# A nanobody against a Flavobacterium hexapeptide transferase

The target was a hexapeptide-repeat transferase from Flavobacterium urumqiense.

Target sequence: MVLDRLLFIIYGVELMSFSVNVKHLSMTHPGGVLLGGNGIYSEGRVVIMSGVKFGGKSPSDPLYKEKHQIQRVFELGDNVVIGTSSVVLGPITICDNVTIAAMSLVNKSITEPGIYAGIPAKKLSDKITYEWL

Starting nanobody, numbered sequentially like the target: QVQLVESGGGLVQAGGSLRLSCAASGLTFGISTMGWFRQAPGKEREFVAAIVDDDGTAYADSVKGRFTISRDNSKNTQYLQMNSLKPEDTAVYYCAAGRGYGLRRASRYDYWGQGTQVTVSS

Predicted complex (target, then binder):
């Protein structure tokens, strides 16, 4: 609780640390990041860039309530990169080897590796890259 | 205690269809991913299909357009509809369940069924 508030004051990052369970989390430019929606889980490597927002689609959705209760609204694979100013609305799963370009809206699970962009995000290519890790 | 029981396997001629079922029991606590894997004799187990909580689906390239995964959460059962079957689809099919991402990686599934044999004759 105290450390979470210091992160907000110093870096402009809003999170509840008890709900963020990512084994290898990288935030090179953390300013403006919101890790909301109660539960980001990954056993892999995740890169969250500046201004990324995680949130819930609907508080009344039974699936959201169920995932919120177990702190698993966002389930992220290994080598997941979320580009600057993108919005991720859960509950969703993102599989391994996904790169989300800047300024994208992810509002559905991503079940195929590749590069995604847009509002809403759509697959642009099958390319798998590790360059941001 | 979680148990996964497959059914619906059997012998079918090429071009035919089968529907596999996987009934889950002993678990209600947020399994987010259900999947199917298969293993042919002398080959490594390979990914077939997966479905996640918001009904997003993934398929192996070799089965896209022919196989459809679905589920009925009220019965804790998932289904694999297999159409246009080919002799190379012959394998033991395993149902799997897990929490999270890594849909195509067997190591990410915590629970496994015993398998059901599918044989496609030419």
């Amino acid at each position: 609780m105290v450390l979470d508030r210091l992160l907000f004051i110093i870096y402009g990052v809003e999170l509840m640390s008890f709900s963020v369970n990512v084994k290898h989390l990288s935030m090179t430019h953390p300013g403006g990041v919101l890790l909301g929606g109660n539960g980001i889980y990954s056993e892999g490597r995740v890169v969250i860039m500046s201004g990324v927002k995680f949130g819930g689609k609907s508080p009344s959705d039974p699936l959201y309530k169920e995932k919120h209760q177990i702190q698993r609204v966002f389930e992220l694979g290994d080598n997941v990169v979320i580009g600057t100013s993108s919005v991720v609305l859960g509950p969703i799963t993102i599989c391994d080897n996904v790169t989300i370009a800047a300024m994208s809206l992810v509002n559905k699970s991503i079940t195929e590796p590749g590069i995604y962009a847009g509002i809403p995000a759509k697959k642009l290519s099958d390319k798998i890259t590790y360059e941001w890790l | 205690q979680v148990q996964l029981v497959e059914s619906g396997g059997g012998l079918v001629q090429a071009g035919g269809s089968l529907r596999l079922s996987c009934a889950a029991s002993g678990l209600t606590f947020g399994i987010s991913t259900m999947g199917w894997f298969r293993q042919a004799p002398g080959k490594e187990r390979e990914f077939v299909a997966a479905i996640v909580d918001d009904d997003g689906t993934a398929y192996a390239d070799s089965v896209k357009g022919r196989f459809t995964i679905s589920r009925d959460n009220s019965k804790n059962t998932q289904y694999l509809q297999m159409n246009s079957l080919k002799p190379e689809d012959t394998a033991v099919y395993y149902c799997a369940a897990g929490r999270g991402y890594g849909l195509r990686r067997a190591s990410r599934y915590d629970y496994w069924g015993q398998g059901t044999q599918v044989t496609v004759s030419s």

All structures and outcomes here are computed predictions, and none has been checked by experiment.

## Beside the target's helix

Binding by the variant with histidine in place of Phe29, in CDR1, was predicted to resemble that of the starting design, our first reference. The phenylalanine had no stable partner, whereas histidine hydrogen-bonded to target Glu66 and touched Ile70. Those contacts brought no clear gain, and the change was dropped.

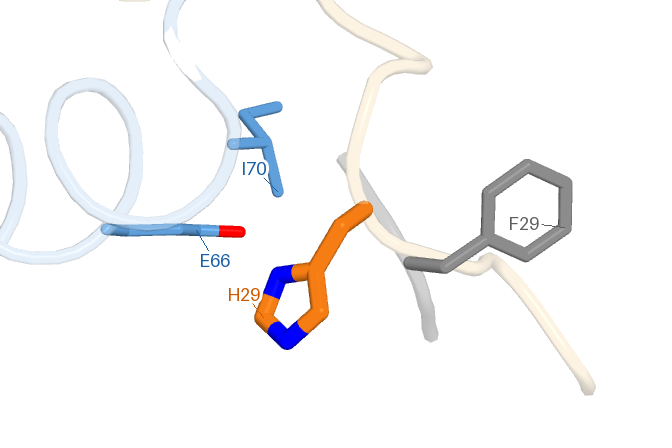
Histidine in place of Phe29 near target Glu66 and Ile70, with the old side chain gray, the new one orange and target residues blue. Only one of the repeated predictions is pictured each time, with dashes for its possible hydrogen bonds; the text goes by what most predictions agree on, which may be fewer bonds.

The thing to know about asparagine in place of Asp53 (CDR2), with proline in place of Gly102 (CDR3), is that the pair greatly weakened the predicted interaction. No reliable pose emerged. Asp53 had rested against target Leu63 and formed a salt bridge with Lys67, while Gly102 had grazed Cys95 and Asp96. Either the lost charge or proline's backbone constraint could have been responsible.

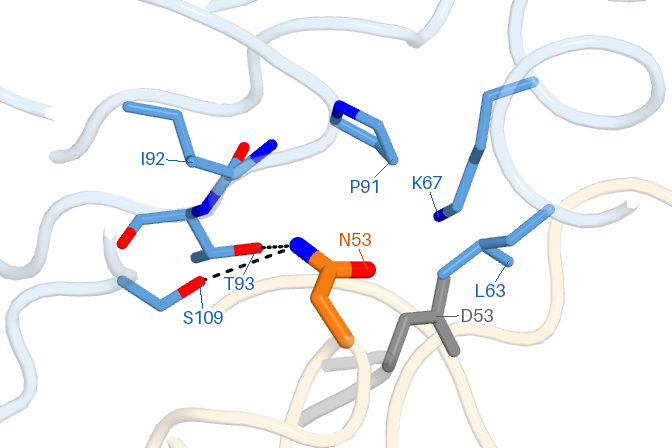
Asparagine in place of Asp53, with target Leu63, Lys67 and Thr93.

## CDR3 against the strands and adjoining loops

Arginine in place of Tyr101 and asparagine in place of Leu103, when introduced into the reference, shifted predicted binding very unfavorably. The binder could not be placed with confidence. Tyr101 had lain across target Tyr41, Glu43 and Glu75 through Gly77, and Leu103 against Cys95 and Thr111. Giving up both hydrophobic surfaces was probably costly.

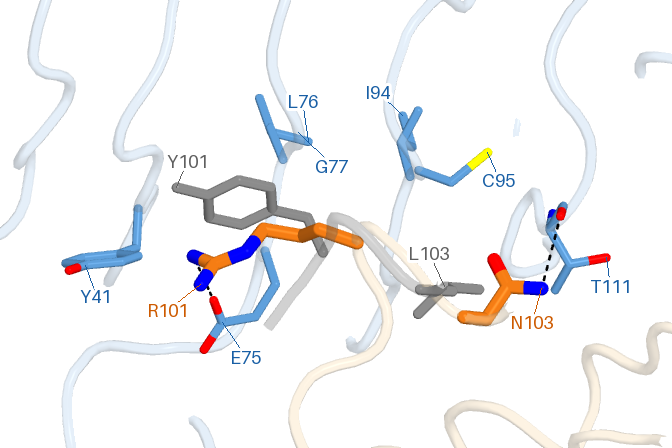
Arginine in place of Tyr101 and asparagine in place of Leu103, with target Tyr41, Glu75, Cys95 and Thr111.

Binding by the variant with phenylalanine in place of Leu103 was predicted to surpass that of the reference. The ring kept leucine's contacts with target Cys95 and Thr111 and also reached Thr93, suggesting that it covered this patch more fully. CDR1 gained contacts with the target's helical region, although binder Asp54 lost its hydrogen bonds to target Ser109. This variant became the reference.

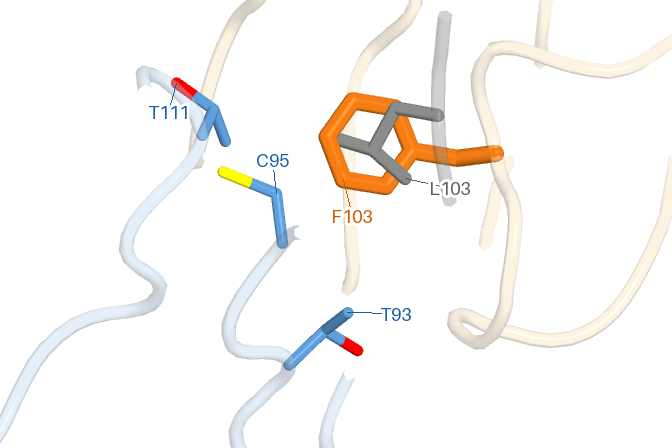
Phenylalanine in place of Leu103, with target Thr93, Cys95 and Thr111.

Glutamate in place of Asp54, together with threonine in place of Phe103, greatly weakened the modelled interaction. There was no dependable pose to inspect. Asp54 had only brushed target Leu63, so the likelier cause was replacing the ring over Thr93, Cys95 and Thr111 with something small and polar.

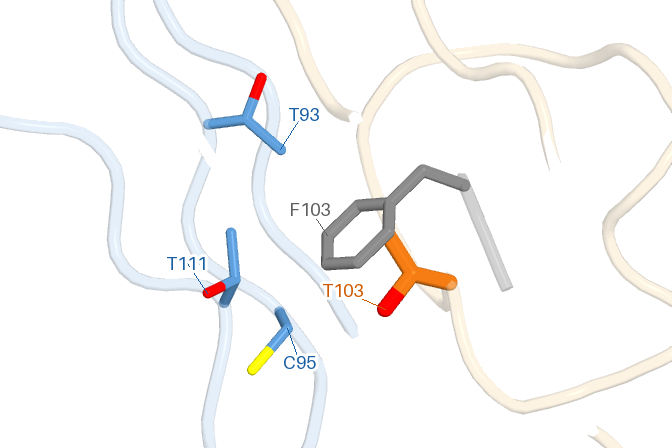
Threonine in place of Phe103, with target Thr93, Cys95 and Thr111.

Histidine in place of Phe29 and glutamate in place of Tyr101, added to the reference, shifted predicted binding favorably. His29 only skimmed target Ile70, where phenylalanine had by now lain against Glu66, Gln69 and Ile70. Glu101 lost tyrosine's contact with target Leu76 but kept the others, including hydrogen bonds to the Glu43 backbone and Glu75. It also put a negative charge near Glu43, so the local contacts hardly explained the gain. Elsewhere, binder Arg105 gained a salt bridge with target Asp96, while binder Asp53 lost its own. Both changes were carried forward.

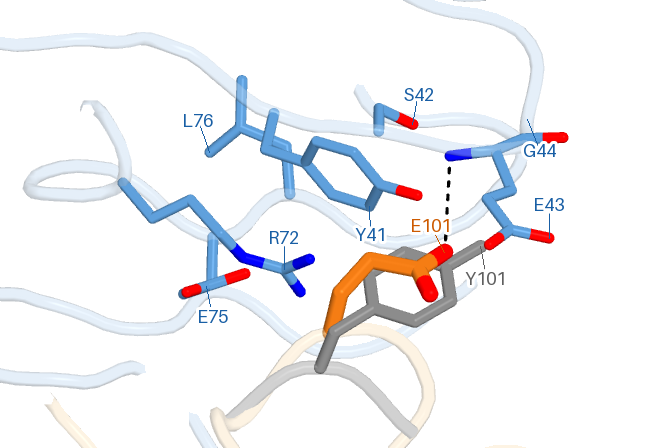
Glutamate in place of Tyr101, with target Tyr41, Ser42, Glu43 and Glu75.

## The loop glycines

Binding by the variant with serine in place of Gly30 and serine in place of Phe103 was predicted to trail far behind the reference. The pose shifted. Ser30 hydrogen-bonded to target Glu66, which glycine had only grazed, but Ser103 held no lasting contact. The loss of hydrophobic cover over target Thr93, Cys95 and Thr111 was again the plausible cause.

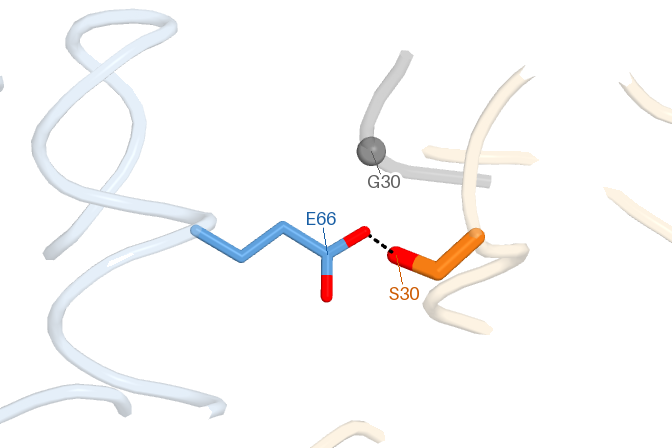
Serine in place of Gly30 near target Glu66, with the old binder laid onto the new pose.

The thing to know about serine in place of His29, with valine in place of Gly100, is that they sharply weakened the predicted interaction. Position 29 stayed marginal, while valine pressed against target Thr93, which glycine had scarcely met. Neighboring binder Arg99 lost its contacts with target Lys67 and Arg72, so the branched side chain may have disturbed CDR3.

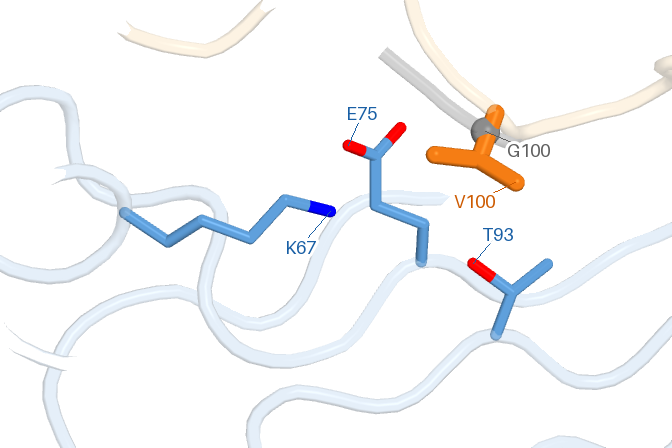
Valine in place of Gly100, with target Lys67, Glu75 and Thr93.

Leucine in place of Gly30 and tyrosine in place of Thr57 shifted modelled binding unfavorably. Leucine turned a glancing contact with target Ile70 into a firm one, and Tyr57 kept the backbone hydrogen bond to target Thr111. These contacts did not account for the decline.

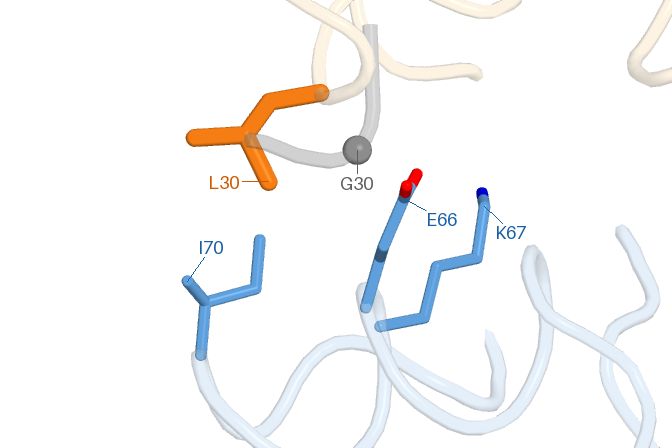
Leucine in place of Gly30, with target Glu66, Lys67 and Ile70.

Binding by the variant with threonine in place of Gly56 and alanine in place of Arg108 was expected to resemble that of the reference. Thr56 settled against target Lys108, Ser109 and Thr111, where glycine had offered little, but Ala108 gave up the salt bridge to target Glu43. Gain and loss may have cancelled, and neither change was kept.

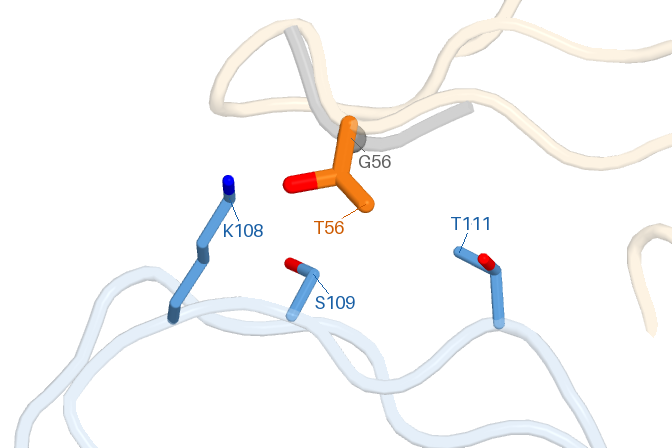
Threonine in place of Gly56, with target Lys108, Ser109 and Thr111.

## Where CDR2 and CDR3 meet the target

Valine in place of Asp53, with lysine in place of Arg99, strengthened the predicted interaction. Aspartate had hydrogen-bonded to target Thr93 and Ser109, whereas valine nestled against Leu63, Pro91 and Ile92, a natural setting for a nonpolar group. Lys99 kept the backbone hydrogen bond to target Lys67 and the contact with Arg72, added Ile70, and seemed to ease the charge clash with Arg72. Binder Gly30 and Ser32 also gained hydrogen bonds to target Lys67. The credit could not be divided, and the pair entered the reference.

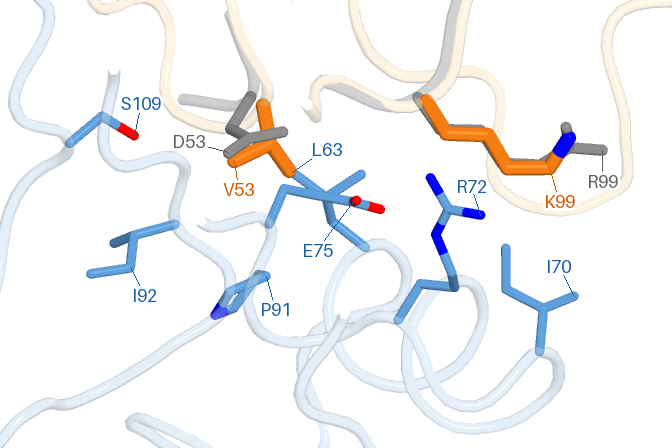
Valine in place of Asp53 and lysine in place of Arg99, with target Leu63, Ile70, Arg72, Pro91 and Ile92.

Aspartate in place of Val53 and tyrosine in place of Glu101, both returns to starting residues, shifted predicted binding unfavorably. Asp53 regained its hydrogen bonds but lost target Leu63 and Pro91. Tyr101 recovered target Leu76 but lost the bond to the Glu43 backbone. CDR1 also let go of target Lys67. At least one of the replaced residues had apparently been helping.

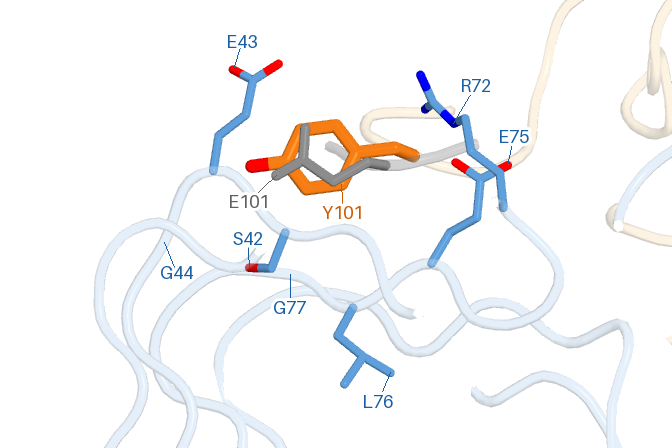
Tyrosine in place of Glu101, with target Ser42, Glu43, Glu75 and Leu76.

Binding by the variant with serine in place of Thr57 and serine in place of Ala58 was computed to be much like that of the reference. Ser57 kept the backbone bond to target Thr111. Ser58 hydrogen-bonded to the Thr111 backbone, improving on alanine's faint contact, but binder Arg104 lost its equivalent bond. This looked like an even trade, and the reference stood.

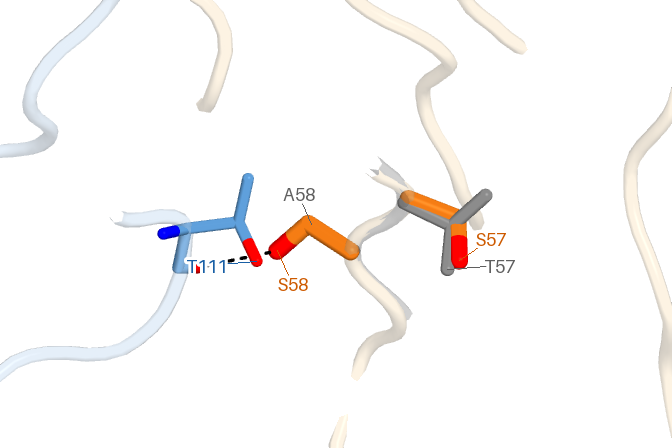
Serine in place of Thr57 and serine in place of Ala58, with target Thr111.

The thing to know about glutamate in place of Lys99 is that it weakened the predicted interaction. It formed a salt bridge with target Arg72 but lost the contact with Ile70 and the backbone bond to Lys67. Lysine's long aliphatic stem and backbone placement seemed to matter more than complementary charge.

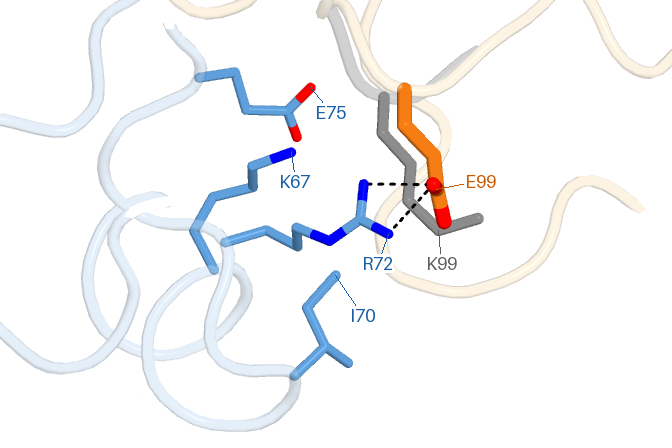
Glutamate in place of Lys99, with target Lys67, Ile70 and Arg72.

## CDR2 along the Thr93 to Thr111 surface

Arginine in place of Val52 and asparagine in place of Glu101, introduced together, shifted predicted binding very unfavorably. No credible pose was found. Val52 had sat against target Thr93, where a long charged side chain might not fit, though disturbing Glu101's contacts around target Glu43 could also have contributed.

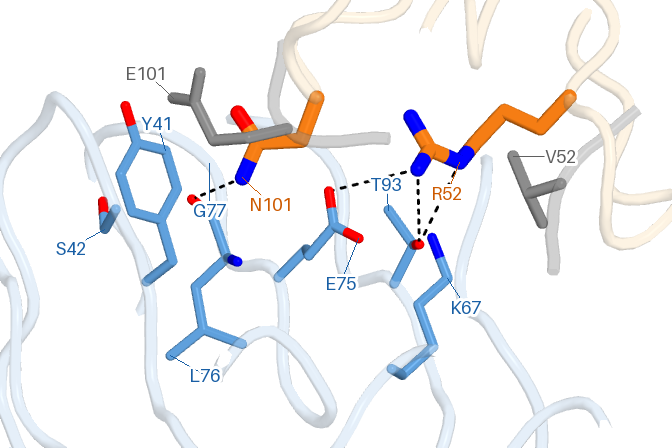
Asparagine in place of Glu101 and arginine in place of Val52, with target Tyr41, Glu75 and Thr93.

Binding by the variant with phenylalanine in place of Val52 and lysine in place of Ala58 was predicted to fall far short of the reference. Its placement was again uncertain. Both changes added bulk, beside target Thr93 and Thr111 respectively. Together with the arginine result, this suggested limited room at position 52, without proving it.

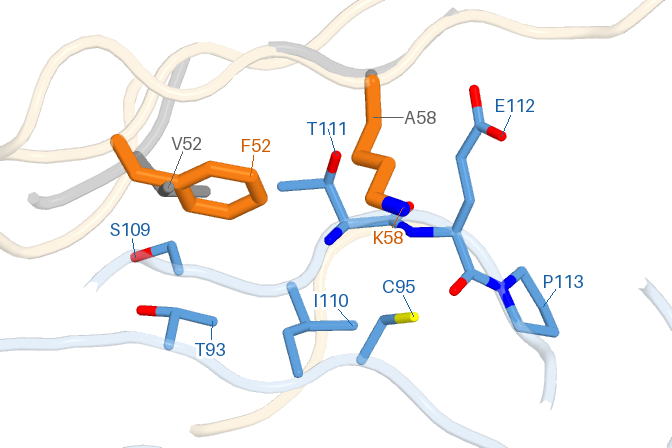
Phenylalanine in place of Val52 and lysine in place of Ala58, laid onto the earlier design's pose, with target Thr93, Thr111 and Glu112.

Threonine in place of Asp54, with tryptophan in place of Thr57, weakened the modelled interaction. Trp57 preserved the backbone bond to target Thr111, but Thr54 lost aspartate's hydrogen bonds to Ser109 and found no substitute. That loss was a plausible cause, although an aromatic at 57 had also accompanied an earlier decline.

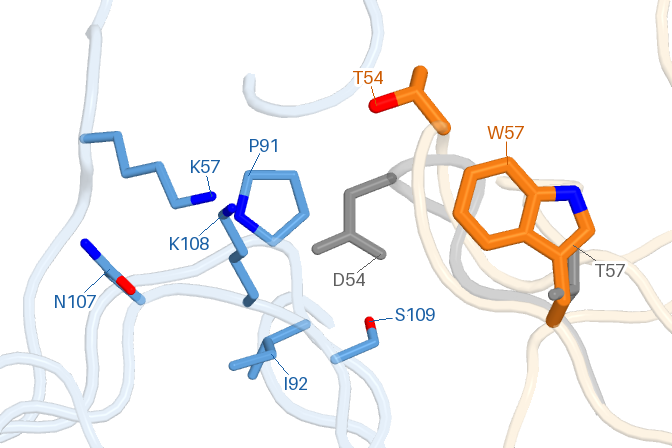
Threonine in place of Asp54 and tryptophan in place of Thr57, with target Asn107, Lys108 and Ser109.

## What the target asks of a binder

The best design carried His29, Val53, Lys99, Glu101 and Phe103. It was predicted to bind far better than the starting nanobody, with a confidently modelled interface.

Final sequence: QVQLVESGGGLVQAGGSLRLSCAASGLTHGISTMGWFRQAPGKEREFVAAIVVDDGTAYADSVKGRFTISRDNSKNTQYLQMNSLKPEDTAVYYCAAGKGEGFRRASRYDYWGQGTQVTVSS

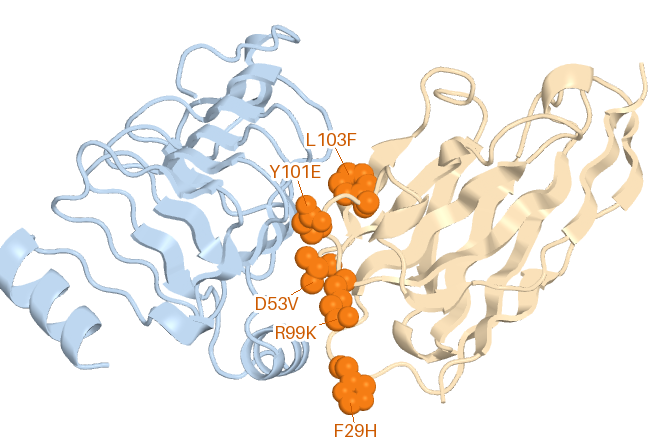
The final complex, with the target pale blue, the binder pale orange and side chains that differ from the start as orange spheres.

The predictions most clearly favored a large hydrophobic side chain at binder position 103, with phenylalanine covering target Thr93, Cys95 and Thr111. At 99 they preferred lysine, lying along target Ile70 and Arg72, to glutamate. With less certainty, since these arrived in paired changes, they favored valine at 53 against target Leu63, Pro91 and Ile92, and glutamate at 101 beside target Tyr41, Glu43 and Glu75.

Around that core, the favored design kept a compact Val52, Asp54 bonded to target Ser109, and Arg105 paired with target Asp96. Binder Gly30 and Ser32 held target Lys67, while Thr57 and Arg104 held target Thr111.

The predictions argued against small polar residues at 103, bulk at 52, aromatics at 57 and replacing the glycines at 30, 100 and 102, although each was tried only alongside another change. An extra hydrogen bond or salt bridge was not in itself enough to improve predicted binding.